User: The target is a rhodanese domain-containing protein: MSEEPFIELEPEEAATMLDEGRLTVIDVRQPYEYTSGHIEDATLVPIEGLYSFARSLAEQNLAKDAPIMFVCAVGQRSAAAAEVAAIAGFTSVYNLAGGMSNWTYTGLPVVRGN

The starting antibody Fv is: VH: DVQLKQSGPGLVQPSQSLSITCTVSGFSLTKYSVHWVRQSPGKGLEWLGVIDVQGNTDYNAAFISRLTISKDNSKSQVFFKMNSLQANDTGIYYCGRQGRIGAMDYWGQGTSVTVSS VL: DIQMTQTTSSLSASLGDRVTISCRASQDIGRFLNWYQQKPDGTVKLLIYYTSRLESGVPSRFSGSGSGTDYSLTISNLEQEDIATYFCQQVNIKPYTFGGGTKLEIK

The predicted pose of the binder on its target:
Amino acid sequence: MSEEPFIELEPEEAATMLDEGRLTVIDVRQPYEYTSGHIEDATLVPIEGLYSFARSLAEQNLAKDAPIMFVCAVGQRSAAAAEVAAIAGFTSVYNLAGGMSNWTYTGLPVVRGN
Amino acid sequence: DVQLKQSGPGLVQPSQSLSITCTVSGFSLTKYSVHWVRQSPGKGLEWLGVIDVQGNTDYNAAFISRLTISKDNSKSQVFFKMNSLQANDTGIYYCGRQGRIGAMDYWGQGTSVTVSS
Amino acid sequence: DIQMTQTTSSLSASLGDRVTISCRASQDIGRFLNWYQQKPDGTVKLLIYYTSRLESGVPSRFSGSGSGTDYSLTISNLEQEDIATYFCQQVNIKPYTFGGGTKLEIK
């Protein structure tokens, strides 16, 4: 009974869902990490304190059934963000398996800047 | 079977350094952050710092000038070093794995440290 | 830093009793609070994370509740192995501060 409250997505699965317009991407890294390379159209919502992150996520005004993928460098910070989203009532929660490290190793596209 | 085993000295002279090695098994340091806490008679449990999966550290400001946390992923070891120990640094030092919602879900057995005059 | 206060430092109860241990935060921590059990030999075990979520393998007689600044751990049907010191910890923001602990004894 230790199932995670979210689903791990491999980069190719995530890319397919993005291409279909069926995935909102929240990047939870720090701004300098985001500007150095991120997934196109990812919204930056840094995680530092869990309660402040929960409030910042609520401010995005996303539908509770919207498919949302959280991303960080290697998947750990974003797993914490995914847990917070599940507690907040989101029902289609994903974590990018291996984070941006795995995304770039797979050869998927990255944009720079804001 | 997740386990964190701690080593290091029990008796330390004032102004010397404390070094503790936390050797982990049953999980990878590339997938879990490790925290350090101590327990002292005067101040109870105090969070000291964390090393994340990328090797980045964050320290309690009260200790940042004399504390270094590092690791070797290939050896499954986390290293704790604190300089300039004084009598009020006497206590039990623990490493612990970060689990769900920031909890330390597995703790080492503790290293008892006495700073004698 | 967020201060965590457990005003009861020591508590004595009988087997089978229901006990409640209180923990107060100096500011709203949004239920980002965990509970630990420290046995007399020094071993520490996670009991509850996020105020009320039971860690795997923890008996159902343990429960947690609270919101805002006020939190509690409840042990129903107290057993001999529950002799321990209980600590709360906020995990909202670093440094992740602990309460002073509540030592539970069985009389």
């Amino acid at each position: 009974m230790s199932e995670e409250p979210f689903i791990e997505l491999e980069p190719e699965e995530a890319a397919t869902m993005l291409d279909e317009g069926r995935l909102t991407v929240i990047d939870v890294r720090q701004p300098y990490e985001y500007t150095s390379g991120h997934i196109e159209d990812a919204t930056l919502v840094p995680i530092e304190g869990l309660y402040s992150f929960a409030r910042s996520l609520a401010e995005q005004n996303l539908a509770k059934d919207a498919p949302i993928m959280f991303v960080c460098a290697v998947g750990q910070r974003s797993a914490a963000a995914a847990e917070v989203a599940a507690i907040a009532g989101f029902t289609s929660v994903y974590n990018l398996a291996g984070g941006m490290s795995n995304w770039t190793y797979t050869g998927l596209p990255v944009v720079r800047g804001n | 079977d997740v386990q964190l085993k701690q080593s290091g000295p029990g008796l330390v002279q004032p102004s010397q350094s404390l070094s503790i090695t936390c050797t982990v098994s049953g999980f990878s340091l590339t997938k879990y952050s490790v925290h350090w806490v101590r327990q002292s008679p005067g101040k109870g449990l105090e969070w000291l710092g964390v090393i994340d999966v990328q090797g980045n550290t964050d320290y309690n400001a009260a200790f940042i000038s004399r504390l270094t946390i590092s690791k070797d992923n290939s050896k499954s070891q986390v290293f704790f070093k604190m300089n300039s120990l004084q009598a009020n640094d006497t206590g039990i030092y623990y490493c612990g794995r970060q689990g769900r919602i920031g909890a330390m879900d597995y703790w080492g057995q503790g290293t008892s440290v006495t700073v004698s005059s | 830093d967020i201060q965590m206060t457990q005003t009861t430092s020591s508590l004595s109860a009988s087997l089978g009793d229901r006990v409640t241990i209180s923990c107060r935060a100096s500011q709203d921590i949004g239920r980002f609070l965990n509970w630990y059990q420290q046995k007399p030999d020094g071993t520490v075990k996670l009991l509850i994370y996020y105020t009320s979520r039971l860690e795997s393998g923890v008996p159902s007689r343990f429960s947690g509740s609270g919101s805002g600044t006020d939190y509690s751990l409840t042990i129903s049907n107290l057993e001999q192995e529950d002799i321990a010191t209980y600590f709360c910890q906020q995990v909202n923001i670093k440094p992740y501060t602990f309460g002073g602990g509540t030592k539970l004894e069985i009389k």

Expert: Every structure and binding outcome here comes from computation, not experiment.

User: With each chain numbered sequentially, H: and L: marking the heavy and light chains, and target residues unprefixed, what do H:Q54N and H:Q98K do together?

Expert: This mutant is predicted to bind better and becomes the incumbent, the design to build on. In CDR-H2, H:Q54 rests against V74, whereas H:N54 hydrogen-bonds to its backbone. In CDR-H3, H:Q98 only grazes Q76, while H:K98 forms a salt bridge with E83, which H:R100 gives up. Either new polar contact could explain the gain.

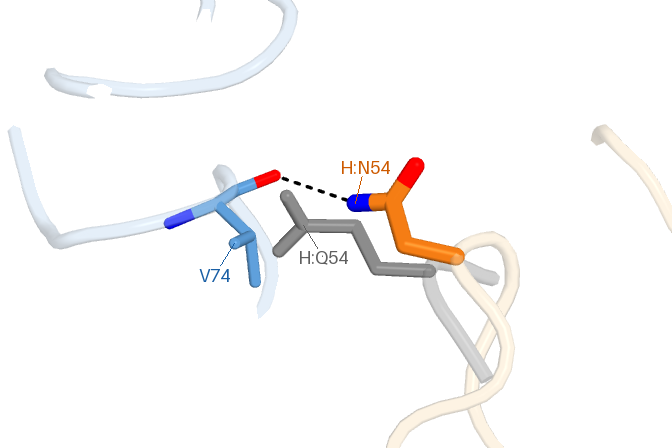
H:Q54N beside target V74, with the old binder laid onto the new pose, the old side chain gray, the new one orange and target residues blue. In every panel, a dashed line is a polar contact in that particular model; a bond that most other predictions lack is treated as absent in the text.

User: What about H:I101F with L:G30M?

Expert: The pair ranks far lower. H:I101 in CDR-H3 lies against E83 and I87 and hydrogen-bonds to E83 through its backbone, while L:G30 in CDR-L1 just brushes Y51. The mutant cannot be placed reliably, so crowding by either larger side chain is only a guess.

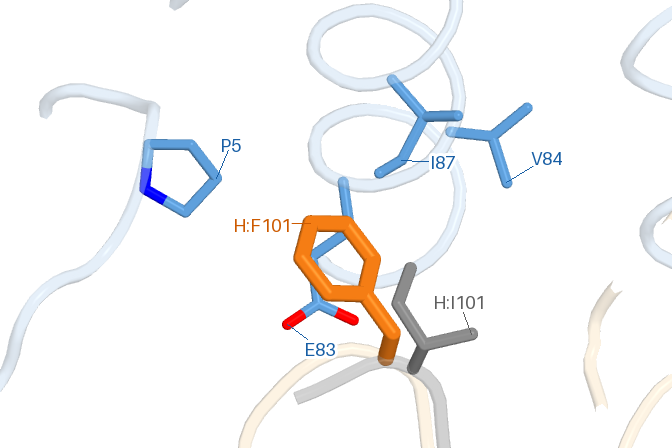
H:I101F overlaid on the earlier pose, with target P5, E83, V84 and I87.

User: How do H:D52E and L:N92L fare?

Expert: They are predicted to be very damaging. H:D52 in CDR-H2 contacts Q76, and L:N92 in CDR-L3 hydrogen-bonds to the target backbone at L50 and Y51. Leucine's side chain cannot hydrogen-bond, which may matter, but no dependable complex emerges to show what goes amiss.

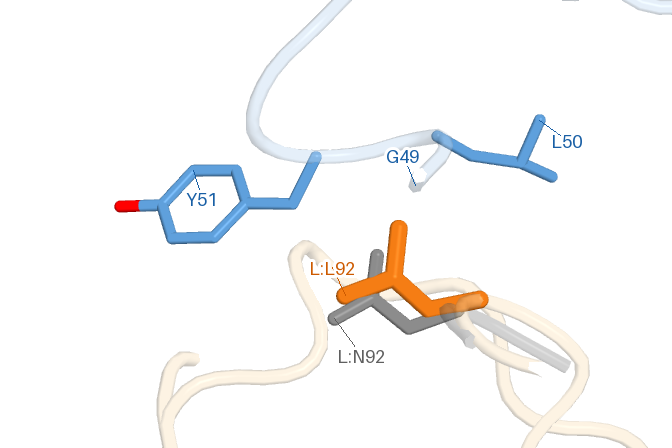
L:N92L overlaid on the earlier pose, with target G49, L50 and Y51.

User: And H:D52Q with H:I101P?

Expert: Predicted binding is much worse, and the binder's placement is uncertain. Proline lacks a backbone NH and restricts loop shape, so it could disrupt the bond from H:I101 to E83. The mutation beside Q76 may also contribute.

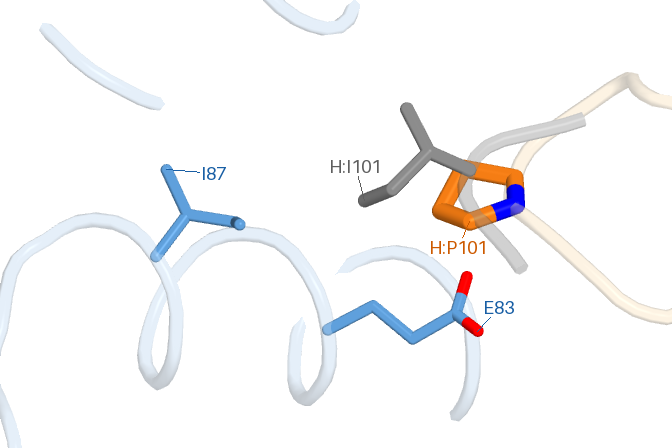
H:I101P overlaid on the earlier pose, with target E83 and I87.

User: What does L:R53Y do alone?

Expert: It is predicted to be tolerated, ranking about level with the incumbent, and is not kept. In CDR-L2, arginine hardly reaches I87, while tyrosine settles against it. That extra nonpolar contact brings no evident benefit.

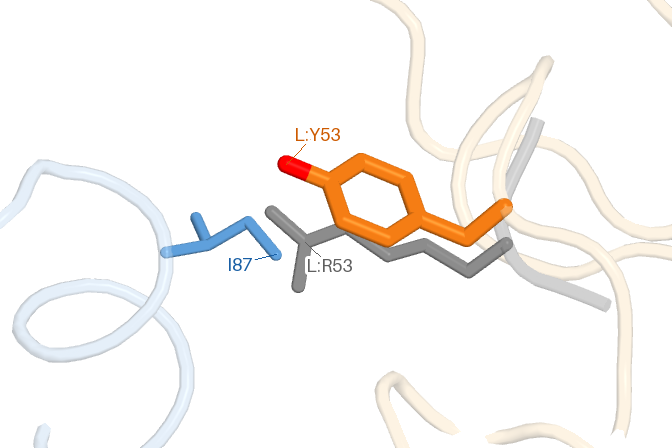
L:R53Y beside target I87.

User: What happens with L:F32M and L:N92D?

Expert: The combination is computed to be strongly unfavorable. L:F32 in CDR-L1 nestles against target L50, Y51 and V84, but methionine retains only L50. L:D92 preserves the hydrogen bonds and adds contact with Y51. This suggests the lost ring is the problem, although the mutations are not separated.

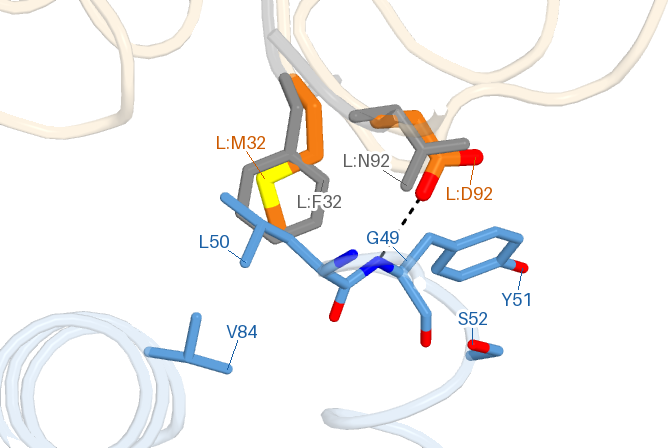
L:N92D and L:F32M with target G49, L50, Y51, S52 and V84.

User: How about H:K98N with L:F32Y?

Expert: This mutant ranks much lower. H:N98 loses the salt bridge to E83 and has no lasting target contact. L:Y32 still meets target L50, Y51 and V84, but the binder sits differently. Losing the charge pair is a plausible cause, as is adding a hydroxyl to a hydrophobic patch.

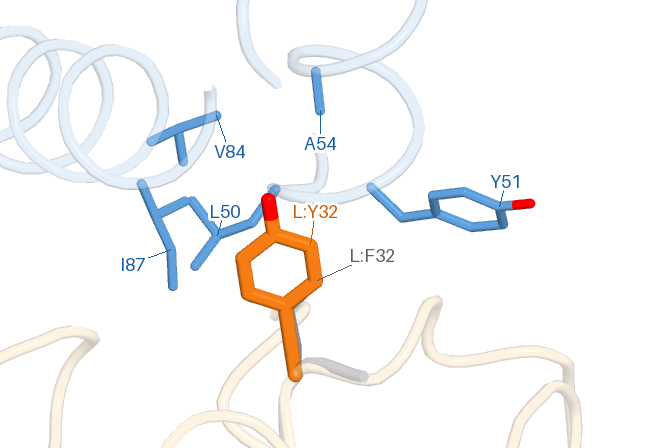
L:F32Y with target L50, Y51, A54, V84 and I87.

User: And L:R53L with L:N92E?

Expert: The mutant is predicted to bind worse. L:L53 loses arginine's faint contact with I87. L:E92 keeps the bonds to the target backbone and leans on G49 and Y51, yet H:D52 lets go of Q76 and H:N54 of V74. The light-chain mutations may be accommodated at the heavy chain's expense.

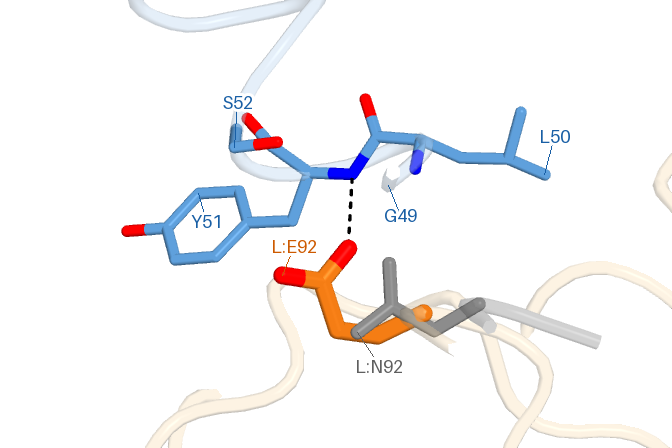
L:N92E with target G49, L50, Y51 and S52.

User: What is the effect of L:G30R?

Expert: It is predicted to be severely damaging. Glycine sits at the edge of Y51, and with arginine there the complex has no trustworthy arrangement. The position may lack room for a long side chain, or the loop may need glycine's flexibility. Both ideas also fit the mutant containing L:G30M.

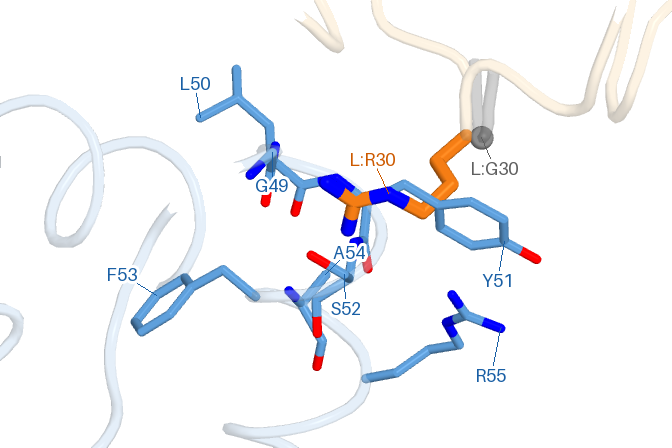
L:G30R overlaid on the earlier pose, with target residues G49 through R55.

User: What about L:D28F with L:N92G?

Expert: They rank far below the incumbent, with no reliable binding geometry. L:D28 in CDR-L1 touches and hydrogen-bonds to Y51, and a phenylalanine side chain offers no such bond. Glycine meanwhile removes the polar side chain of L:N92, so either mutation could loosen the hold around Y51.

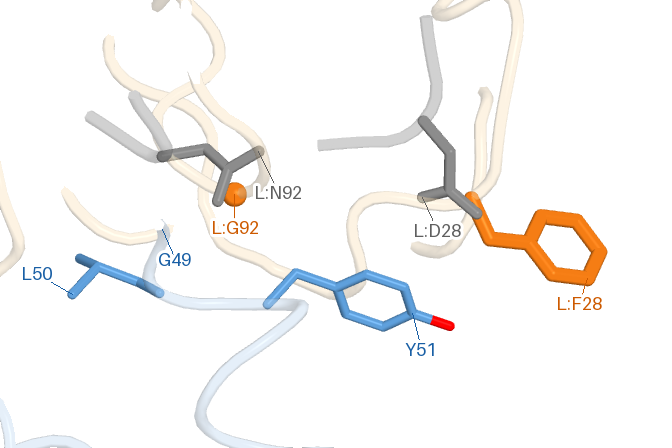
L:N92G and L:D28F with target G49, L50 and Y51.

User: How does L:F32L with L:N92Q compare?

Expert: It is computed to be highly unfavorable, and its contacts are unresolved. Leucine may cover target L50, Y51 and V84 less well than a flat ring, while glutamine's extra length may misplace its amide along the target backbone.

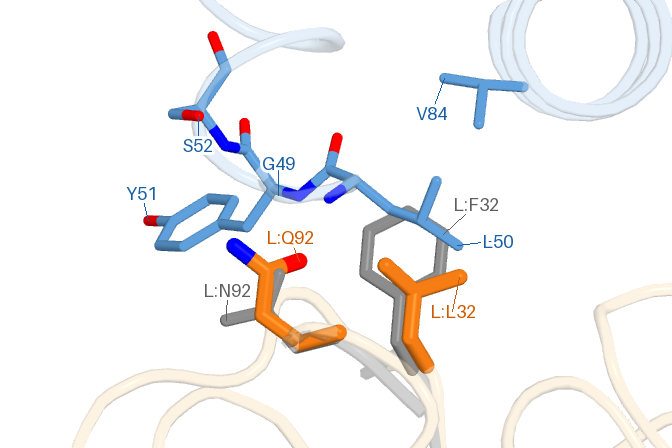
L:F32L and L:N92Q overlaid on the earlier pose, with target G49 through S52 and V84.

User: And L:F32H by itself?

Expert: It is predicted to bind far worse, and no convincing pose is found. This isolates the importance of L:F32. Histidine is aromatic but smaller and more polar, so the patch of target L50, Y51 and V84 seems to need phenylalanine's size and hydrophobicity as well as its flatness.

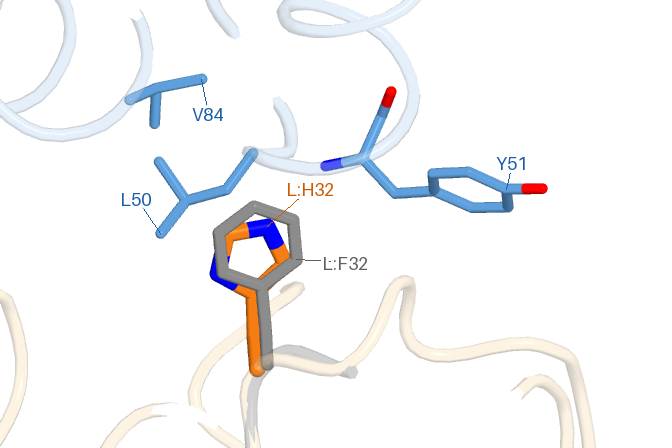
L:F32H overlaid on the earlier pose, with target L50, Y51 and V84.

User: What does H:I101L do?

Expert: The ranking is essentially unchanged, and the incumbent stays. Like isoleucine, leucine lies against E83 and I87 and bonds to E83 through its backbone. The exact branching appears to matter little.

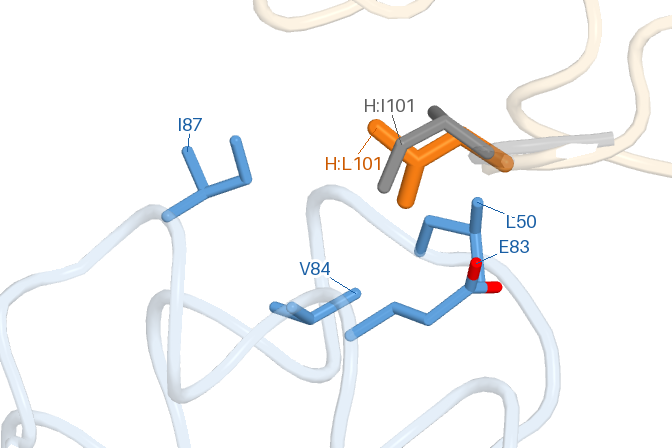
H:I101L with target L50, E83, V84 and I87.

User: What about H:R100F with L:N92D?

Expert: The pair is predicted to be advantageous and makes the new incumbent. H:R100 in CDR-H3, no longer paired with E83, hydrogen-bonds to the backbone of E3. Phenylalanine instead fits against P5, E83, A86 and I87, a largely nonpolar surface suited to a ring. L:D92 maintains the bonds to target L50 and Y51, and L:R53 now rests on I87. The ring is the likelier source of the gain, but neither mutation is tested alone.

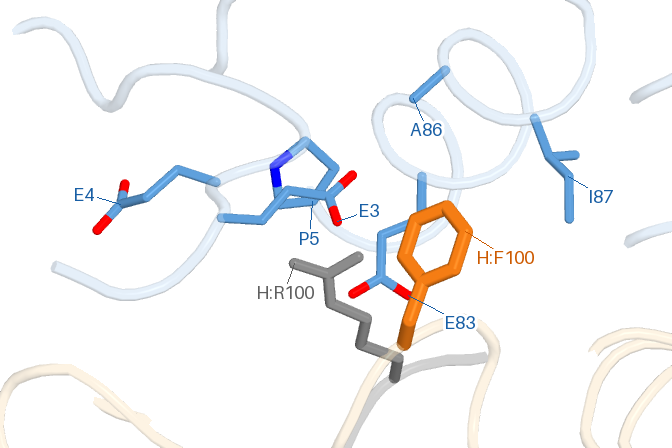
H:R100F with target E3, E4, P5, E83, A86 and I87.

User: How do L:F32L and L:D92L fare on that background?

Expert: They rank much lower, leaving the binder without a well-defined position. The mutant gives up both the ring against target L50, Y51 and V84 and the polar side chain by the target backbone. Hydrophobicity alone is apparently not enough in this region.

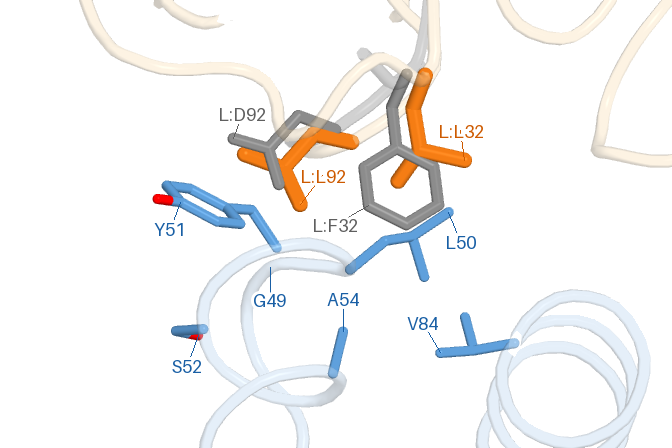
L:F32L and L:D92L overlaid on the earlier pose, with target G49 through S52, A54 and V84.

User: And H:A103T?

Expert: It is computed to be favorable and joins the incumbent. Neither alanine nor threonine at this CDR-H3 position has a persistent target contact, so direct contacts do not explain the gain. An effect on loop shape is possible.

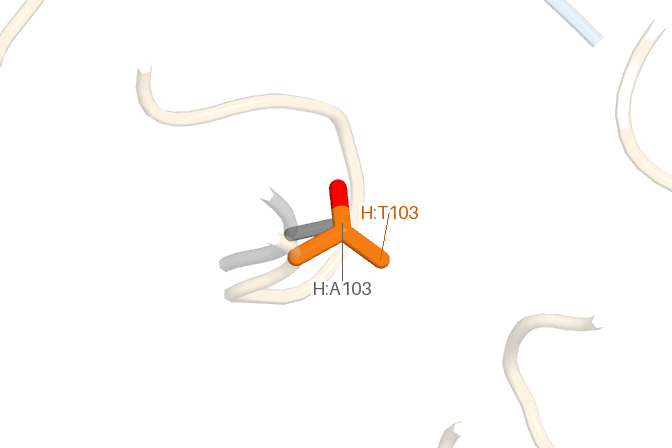
H:A103T, with no target residue near enough to draw.

User: What happens with H:D52E and H:F100V?

Expert: The mutant is predicted to bind worse. In the incumbent, H:F100 spans M1, P5, E83 and I87, whereas valine reaches only E83. H:E52 keeps the contact with Q76, which H:N54 now also touches. Reduced nonpolar coverage seems the likelier cause, though H:D52E may share the responsibility.

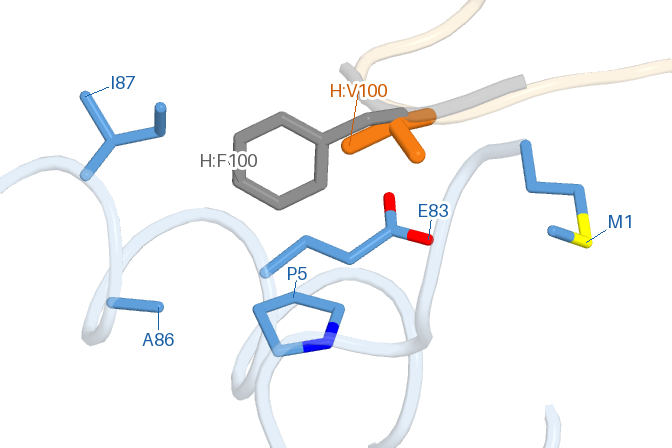
H:F100V with target M1, P5, E83, A86 and I87.

User: What about L:L54H?

Expert: It is predicted to be roughly neutral and is not carried forward. This CDR-L2 position does not steadily engage the target with either side chain.

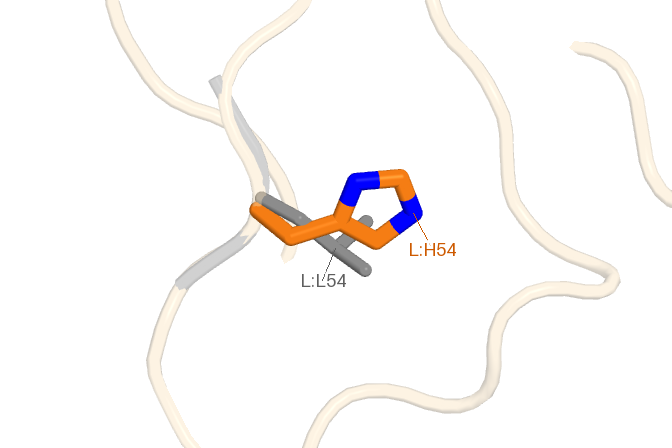
L:L54H, with no target residue near enough to draw.

User: Which design is best overall?

Expert: The one carrying H:Q54N, H:Q98K, H:R100F, H:A103T and L:N92D. It ranks far higher than the start, and its interface is predicted with confidence.

Its sequence is: VH: DVQLKQSGPGLVQPSQSLSITCTVSGFSLTKYSVHWVRQSPGKGLEWLGVIDVNGNTDYNAAFISRLTISKDNSKSQVFFKMNSLQANDTGIYYCGRKGFIGTMDYWGQGTSVTVSS VL: DIQMTQTTSSLSASLGDRVTISCRASQDIGRFLNWYQQKPDGTVKLLIYYTSRLESGVPSRFSGSGSGTDYSLTISNLEQEDIATYFCQQVDIKPYTFGGGTKLEIK

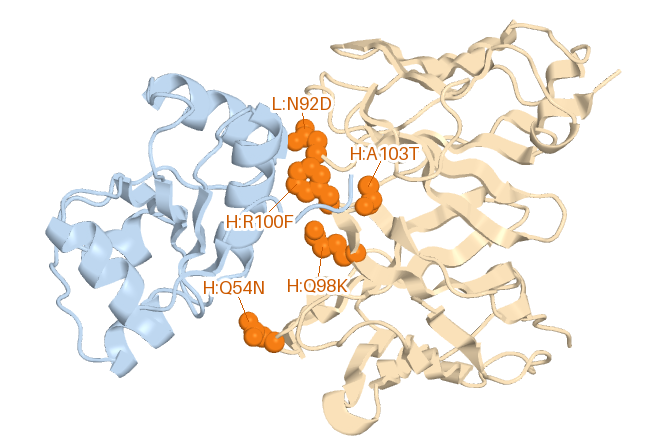
The final complex, with the target pale blue, the binder pale orange and side chains that differ from the start as orange spheres.

User: What does this target want from a binder?

Expert: The predictions favor nonpolar side chains on its hydrophobic patches, with polar partners alongside. Around E83 and I87, that means a positive charge at H:K98, a broad ring at H:F100 that also reaches M1 and P5, and isoleucine or leucine at H:101, whose backbone bonds to E83. The evidence for H:K98 and H:F100 comes from paired mutations. H:T103 is favored without a direct contact. H:D52 meets Q76, while the bond from H:N54 to V74 is absent from the final interface.

Around target L50 and Y51, the predictions favor phenylalanine at L:32, glycine at L:30, aspartate at L:28 to bond with Y51, and aspartate or asparagine at L:92 to bond with the target backbone.

They argue most directly against L:F32H and L:G30R. Paired mutants also caution against other replacements of L:F32, swapping H:D52 or L:D28, removing the charge of H:K98, shrinking H:F100, putting proline or phenylalanine at H:101, and using glycine, leucine or a longer polar side chain at L:92.